# Sequence changes in a 77-residue minibinder against the Bacteroidota protein YtxJ

The target is the bacillithiol system redox-active protein YtxJ, from Bacteroidota.

Target sequence: MWSYTTDVDISSINSEAKPVVIIKHSNRCSISSVALNRLLESQAELDQSAHVILIDVVANRSNSLLLASHLGVDHESPQVIVLKNNEVVYVASHMGIKPSIILSYL

Starting binder sequence: RPASELLRDVIDVLREQRANVNAVRLSAKMLLANVKTEGARRLVREIDAARRADTIITAFRRFFERNPELIYILYSD

Backbone model:
């Protein structure tokens, strides 16, 4: 089970040694809840291959939008962003979020 | 995005789970959690009573075909 990051510090996100998987989730959005459950089915593999950051986009709206601006990725929820070597290498949103595809980028 | 495309995406996810009726039931009920209409409450009762995944998926698809504007609730924060 991933812990929510309640205060996202963009400068602390470093994907040089290990990929980072950012999961933007809203517990008020039913599509987001289904997507998160699918990701949780692969949690062991994801945690082995990446640092996973789970962001509550309702509680962290401003930081979620700042992260979108910083990464150059339009904000969506649910959304997964994969970072490697401090670059965005993959983005998926809504029903396009598929654990097997995310794993293939790690 | 048109409602028909959003519905298609959701139906595809339910179909991926179709070998397990209880997984389809859970996903369909989670998707309906914020749809607060009398019709949606009746749909949840149909989903709970259904014995087959195809029955759930057909009822789910038909509901949103008849109420296309409601699909956007599933995508709302």
């Amino acid at each position: 089970m991933w812990s929510y990051t309640t205060d996202v510090d963009i400068s602390s996100i470093n994907s040089e040694a290990k990929p980072v998987v950012i999961i933007k989730h809203s517990n008020r959005c039913s599509i987001s809840s289904v997507a998160l459950n699918r990701l949780l089915e692969s949690q062991a593999e994801l945690d082995q291959s990446a640092h996973v950051i789970l962001i509550d986009v309702v509680a962290n709206r401003s930081n979620s939008l700042l992260l979108a601006s910083h990464l150059g990725v339009d904000h969506e929820s649910p959304q997964v962003i994969v970072l490697k070597n401090n670059e965005v290498v993959y983005v998926a949103s809504h029903m396009g979020i598929k654990p097997s595809i995310i794993l293939s980028y790690l | 995005r048109p409602a028909s495309e959003l519905l298609r995406d959701v139906i595809d996810v339910l179909r991926e789970q179709r070998a397990n009726v209880n997984a389809v039931r859970l996903s369909a009920k989670m998707l309906l959690a914020n749809v607060k209409t009398e019709g949606a409450r009746r749909l949840v009762r149909e989903i709970d009573a259904a014995r087959r995944a195809d029955t759930i998926i057909t009822a789910f698809r038909r509901f949103f075909e008849r109420n296309p504007e409601l699909i956007y609730i599933l995508y709302s924060d």

All structures here are computed models, and the effect of each sequence change was inferred from how a structure prediction model rated the interface, not from any measurement.

## 1. N34E

The first edit replaced N34, in a binder loop, with glutamate. The asparagine side chain had hydrogen-bonded to the backbone of the target's R28.

The modelled interface deteriorated, so the starting design remained the best design so far. The model did not settle on a position for E34. A likely reason is that the longer, charged side chain could not replace the short neutral amide in that hydrogen bond.

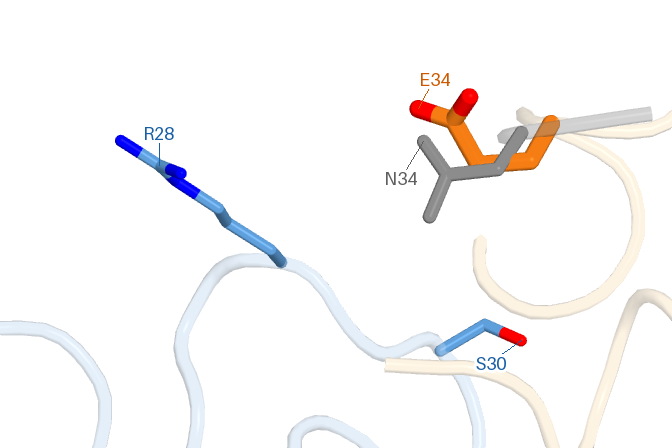
Close-up of the N34E edit, with the old side chain in gray, the new one in orange and target residues R28 and S30 in blue. The close-ups each come from a single predicted structure, whose polar contacts are dashed; a bond that most other predictions lack is treated as absent in the text.

## 2. D9W and M30Y

Two helical positions changed together. D9, in helix 1, had packed against the target's M95; M30, in helix 2, had packed against S33 and V34.

This pair was predicted to be damaging and was dropped. Neither new aromatic side chain was placed with confidence. Both are much bulkier than the residues they replaced, which may have made them hard to fit, but the step cannot show which edit did the harm.

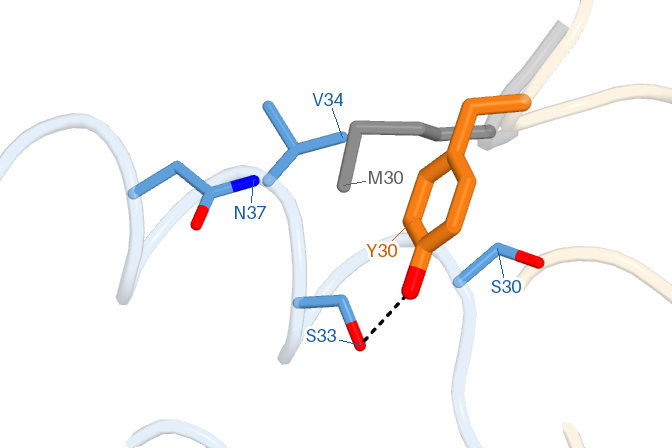
Close-up of the M30Y edit, with target residues S30, S33, V34 and N37.

## 3. E16D and Y75R

E16, in helix 1, had formed salt bridges with the target's R38 and K98. Y75, in helix 5, had packed on I31 and H94. The edits shortened the first side chain by one carbon and turned the second into a positively charged one.

The interface was modelled as worse, and the best design so far stayed unchanged. Both new side chains were left without a reliable position. Aspartate keeps the negative charge but has less reach, while arginine gives up tyrosine's aromatic ring; either change could have contributed.

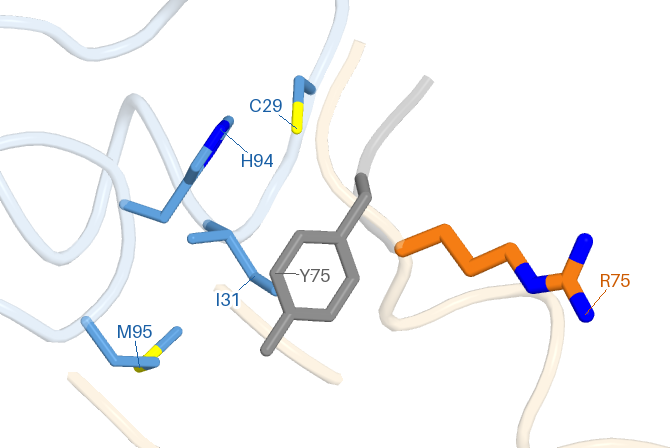
Close-up of the Y75R edit, with target residues C29, I31, H94 and M95.

## 4. Y75F and D77P

Y75 was edited again, this time to phenylalanine, which keeps the ring but lacks the hydroxyl. At the chain's end, D77 became proline; the aspartate had made only slight contact with the target's S26, R28 and C29.

Together the edits were predicted to be damaging, and neither was kept. The model was unsure where both new side chains sit. The loss may reflect the missing hydroxyl, the missing acid or both, and the contacts do not decide between them.

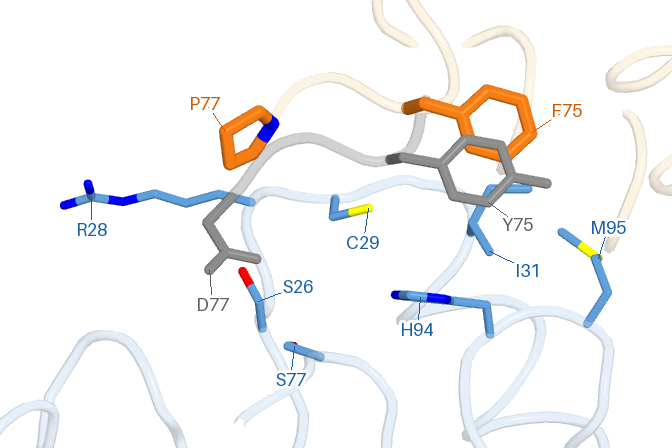
Close-up of the Y75F and D77P edits, with target residues S26, R28, C29, I31, S77, H94 and M95.

## 5. L31M and R51T

L31, in helix 2, had packed on the target's I31 and V34, while its backbone hydrogen-bonded to S30. R51 lay in a loop with no steady target contact.

The modelled interface improved, and both edits were carried forward. M31 kept the backbone hydrogen bond and the packing on V34, though not that on I31. Elsewhere, V10 now packed on M95 and M30 on N37. T51 still had no steady contact with the target. Methionine's flexible side chain may have suited the site, but the two edits arrived together and the credit cannot be divided.

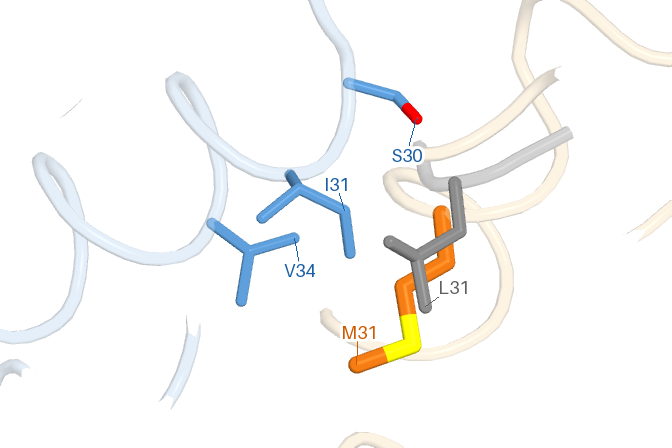
Close-up of the L31M edit, with target residues S30, I31 and V34.

## 6. M31Q

The newly introduced M31 was then replaced with glutamine, a side chain of similar length but polar. The methionine had packed on the target's V34, with its backbone bonded to S30.

A large deterioration was predicted, and M31 was retained. Q31 had no dependable placement in the model. The simplest inference is that a polar amide is a poor partner for the hydrophobic surface of V34.

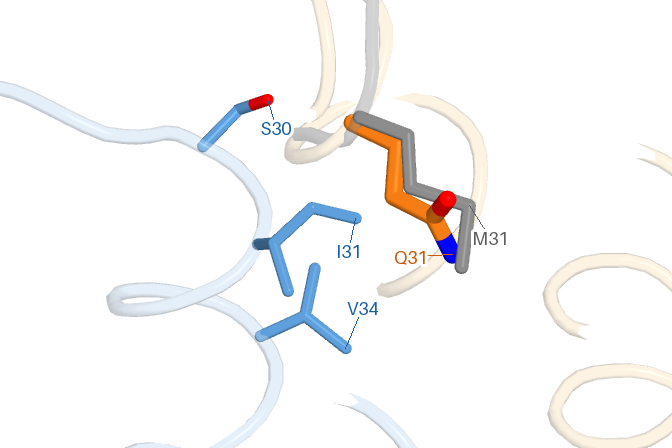
Close-up of the M31Q edit, with target residues S30, I31 and V34.

## 7. E16A and L26V

E16 had its salt bridges with the target's R38 and K98. L26, in helix 2, had only grazed N37. The edits cut these side chains down to alanine and valine.

The modelled interface became worse, so both were discarded. Neither A16 nor V26 held a steady contact with the target. Losing the negative charge opposite two positive residues is a plausible cause, although L26V changed at the same time.

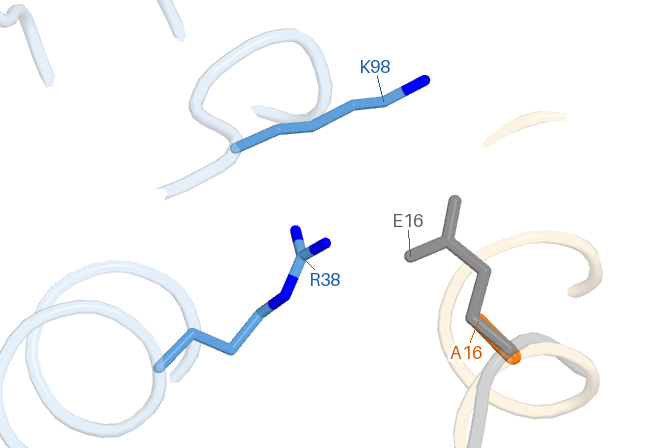
Close-up of the E16A edit, with target residues R38 and K98.

## 8. V13W

In helix 1, V13 had packed on the target's R38 and M95. The edit put a large aromatic side chain there.

It was predicted to be advantageous and joined the best design so far. W13 packed on V34, A35, R38 and M95, while E16 gained packing on K98 and M31 on I31. The extra hydrophobic surface of tryptophan probably accounts for the wider contact.

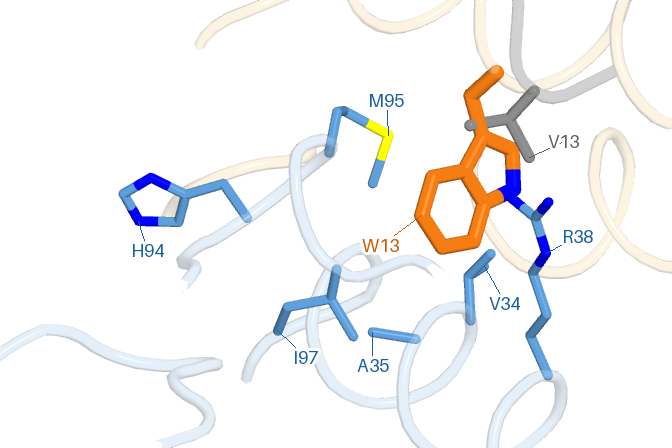
Close-up of the V13W edit, with target residues V34, A35, R38, H94, M95 and I97.

## 9. D9I and E16D

D9 had packed on the target's M95. E16 had bridged to R38 and K98 and also packed on K98. Here D9 became isoleucine and E16 became aspartate.

The pair was predicted to be strongly damaging, and the best design so far was left as it was. Neither replacement could be positioned with confidence. Aspartate's shorter reach may have weakened the link to R38 and K98, but the share owed to D9I is unknown.

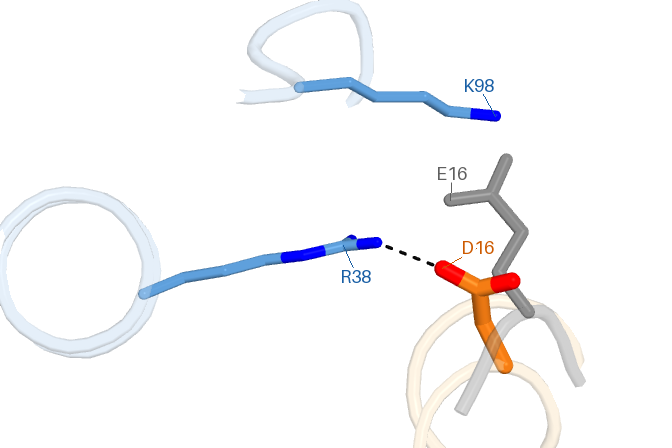
Close-up of the E16D edit, with target residues R38 and K98.

## 10. M31L

This edit returned position 31 to leucine, now beside W13. M31 had packed on the target's I31 and V34, with its backbone bonded to S30.

The modelled interface deteriorated, and methionine stayed. L31 made the same contacts as M31, so those do not explain the result. Around it, W13 and Q17 gained contacts, but D9 lost its packing on M95, L74 its backbone pairing with I31, and Y75 its packing on H94. Such losses might have outweighed the gains.

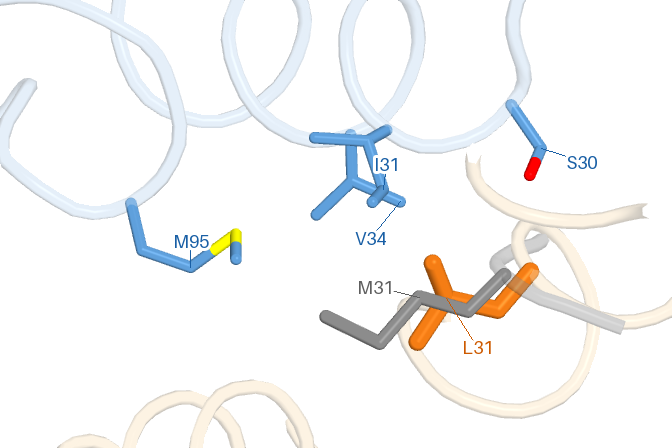
Close-up of the M31L edit, with target residues S30, I31, V34 and M95.

## 11. Y75E

Y75 had packed on the target's I31 and H94. The edit, made alone, swapped its aromatic ring for a negatively charged side chain.

It was predicted to be damaging and went no further. E75 made only slight contact with C29 and I31, and M31 lost its packing on I31. W13 picked up new contacts with I31, R38 and I97, evidently without compensating. A charged group is probably a poor substitute for an aromatic ring against I31.

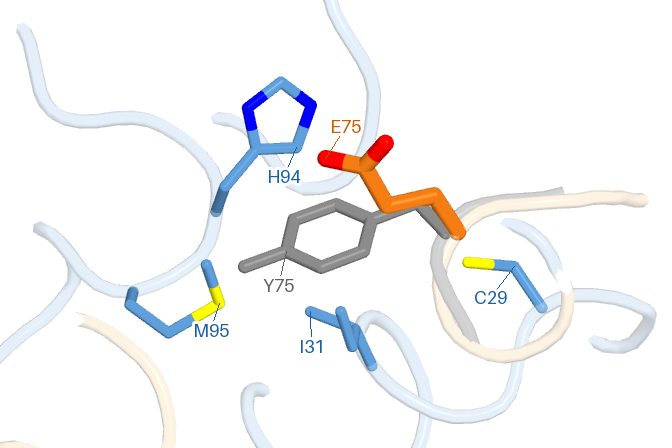
Close-up of the Y75E edit, with target residues C29, I31, H94 and M95.

## 12. L74I

L74, in helix 5, had packed on the target's I31, paired with it backbone to backbone, and hydrogen-bonded through its own backbone to S30. Isoleucine is equally hydrophobic but branches closer to the backbone.

The modelled interface deteriorated greatly, so L74 was kept. I74 preserved both contacts with I31 but lost the backbone hydrogen bond to S30. The changed side-chain shape may have disturbed that bond.

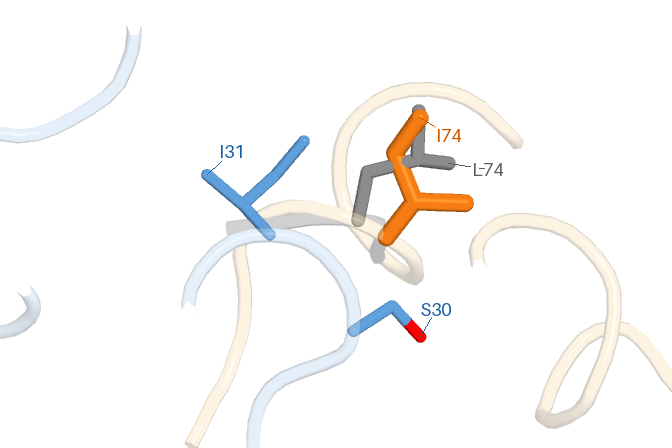
Close-up of the L74I edit, with target residues S30 and I31.

## 13. S27E

S27, in helix 2, had made only slight contact with the target's V34. The edit introduced a longer, negatively charged side chain.

The interface was modelled as better, and E27 was carried forward. It packed on V34 and R38 and formed a salt bridge with R38, a natural pairing of opposite charges. W13 and Q17 also gained contacts, while D9, E16 and Y75 each lost some packing.

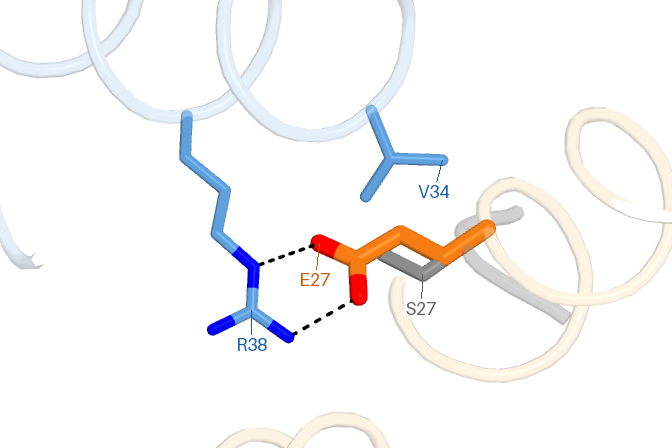
Close-up of the S27E edit, with target residues V34 and R38.

## 14. M30E and L74I

M30 had packed on the target's S33, V34 and N37. L74 had its packing and backbone pairing with I31 and its backbone bond to S30. The edits made position 30 acidic and brought isoleucine back at 74.

This combination was predicted to be severely damaging, and neither edit was adopted. E30 hydrogen-bonded to S33 and still packed on S33 and V34, but I74 kept only the bond to S30. The loss of contact with I31 may explain much of the result, though M30E could have added to it.

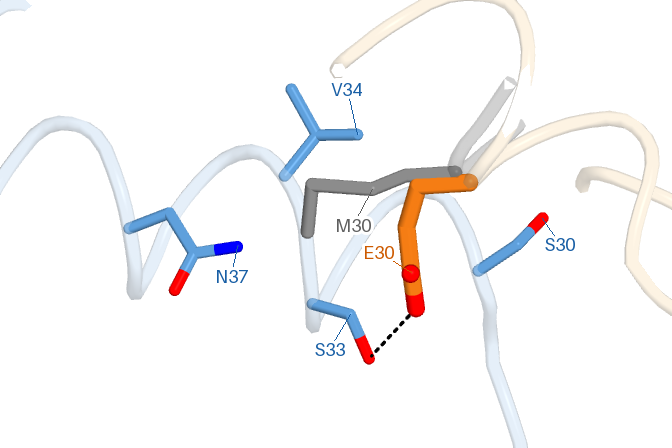
Close-up of the M30E edit, with target residues S30, S33, V34 and N37.

## 15. M30D

Position 30 was edited again, now alone, with M30 packing as before on the target's S33, V34 and N37. Aspartate is shorter than methionine and charged.

The modelled interface worsened, and methionine remained. D30 touched S30, V34 and N37 only lightly. The likely reason is that a small acidic side chain offers little hydrophobic surface to V34.

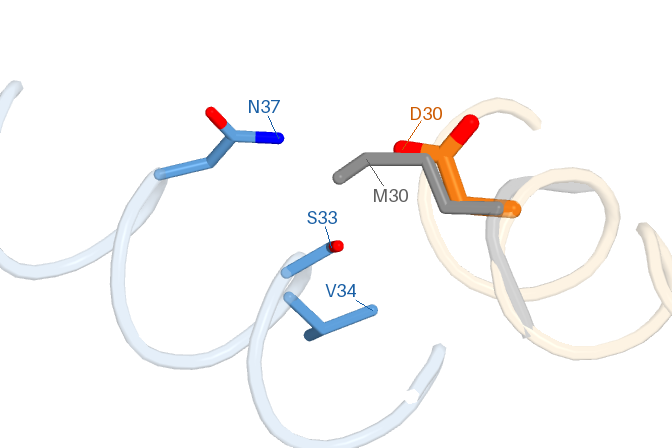
Close-up of the M30D edit, with target residues S33, V34 and N37.

## 16. W13F and L74M

W13 had packed on the target's I31, V34, A35, R38 and M95, with its backbone hydrogen-bonded to R38. L74 had its usual contacts with S30 and I31. The edits substituted a smaller aromatic ring and a more flexible hydrophobic chain.

Together they were predicted to be advantageous, and both were carried forward. F13 kept its backbone bond and its packing on V34, R38 and M95, but not on I31 or A35. M74 reproduced every contact of L74. D9 packed on M95 again and Y75 on H94, which may have helped; the separate effects are unknown.

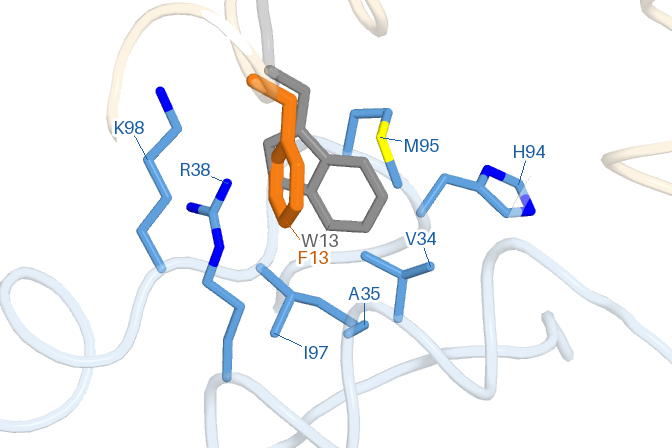
Close-up of the W13F edit, with target residues V34, A35, R38, H94, M95, I97 and K98.

## 17. M74S

M74 had packed on the target's I31, paired with its backbone, and bonded through its own backbone to S30. Serine is much smaller and polar.

The edit was predicted to be strongly damaging and was rejected. S74 kept the same kinds of contact, while D77 lost a hydrogen bond to S26. Serine probably buries far less hydrophobic surface against I31, though the contacts alone do not account for so large a drop.

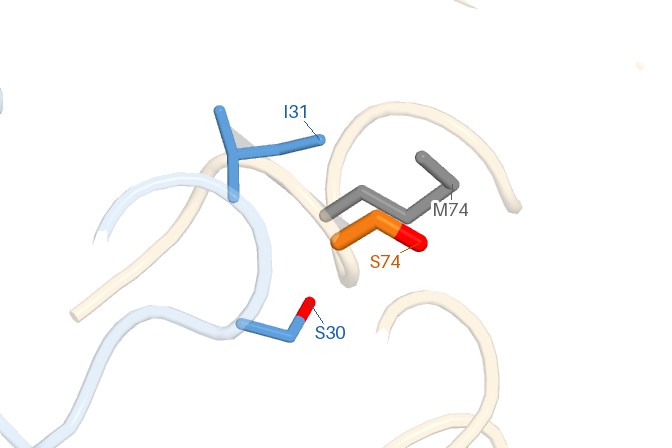
Close-up of the M74S edit, with target residues S30 and I31.

## The overall best design

The best design overall came from step 16. It carries V13F, S27E, L31M, R51T and L74M relative to the start, and its modelled interface is far better.

Final binder sequence: RPASELLRDVIDFLREQRANVNAVRLEAKMMLANVKTEGARRLVREIDAATRADTIITAFRRFFERNPELIYIMYSD

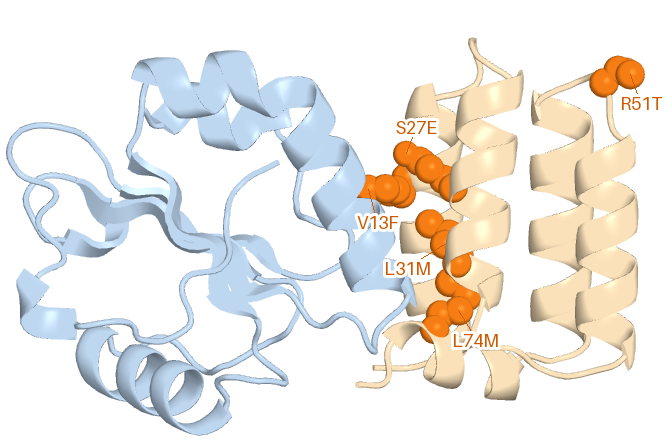
The whole final complex, with the target in pale blue, the binder in pale orange and the side chains that differ from the start as orange spheres.

## What this target wants from a binder

The predictions favor hydrophobic side chains against the target's I31, V34 and M95. At binder position 13, a large aromatic is favored: tryptophan improved on valine by itself, whereas phenylalanine's advantage over tryptophan came alongside L74M. Position 31 favors methionine over leucine and, by a wide margin, over glutamine. Position 74 favors leucine or methionine; isoleucine and serine were each strongly unfavorable alone, even where most contacts survived. Methionine is the best choice seen at 30, where aspartate alone was worse, and glutamate and tyrosine failed only in combinations.

Tyrosine is favored at 75. Glutamate alone was worse there, while the evidence against arginine and phenylalanine is shared with other edits.

The target's R38 and K98 call for negative charge in the right places. Glutamate at 27 was a clear predicted gain, and glutamate at 16 is worth keeping, although its replacements were never tested alone. Acids are not welcome everywhere: they did poorly at 30 and 75. Asparagine at 34 is preferred to glutamate for its bond to the backbone of R28. The cases for D9 and D77 are weaker, since their edits always came with others, and T51 has no visible role at the interface.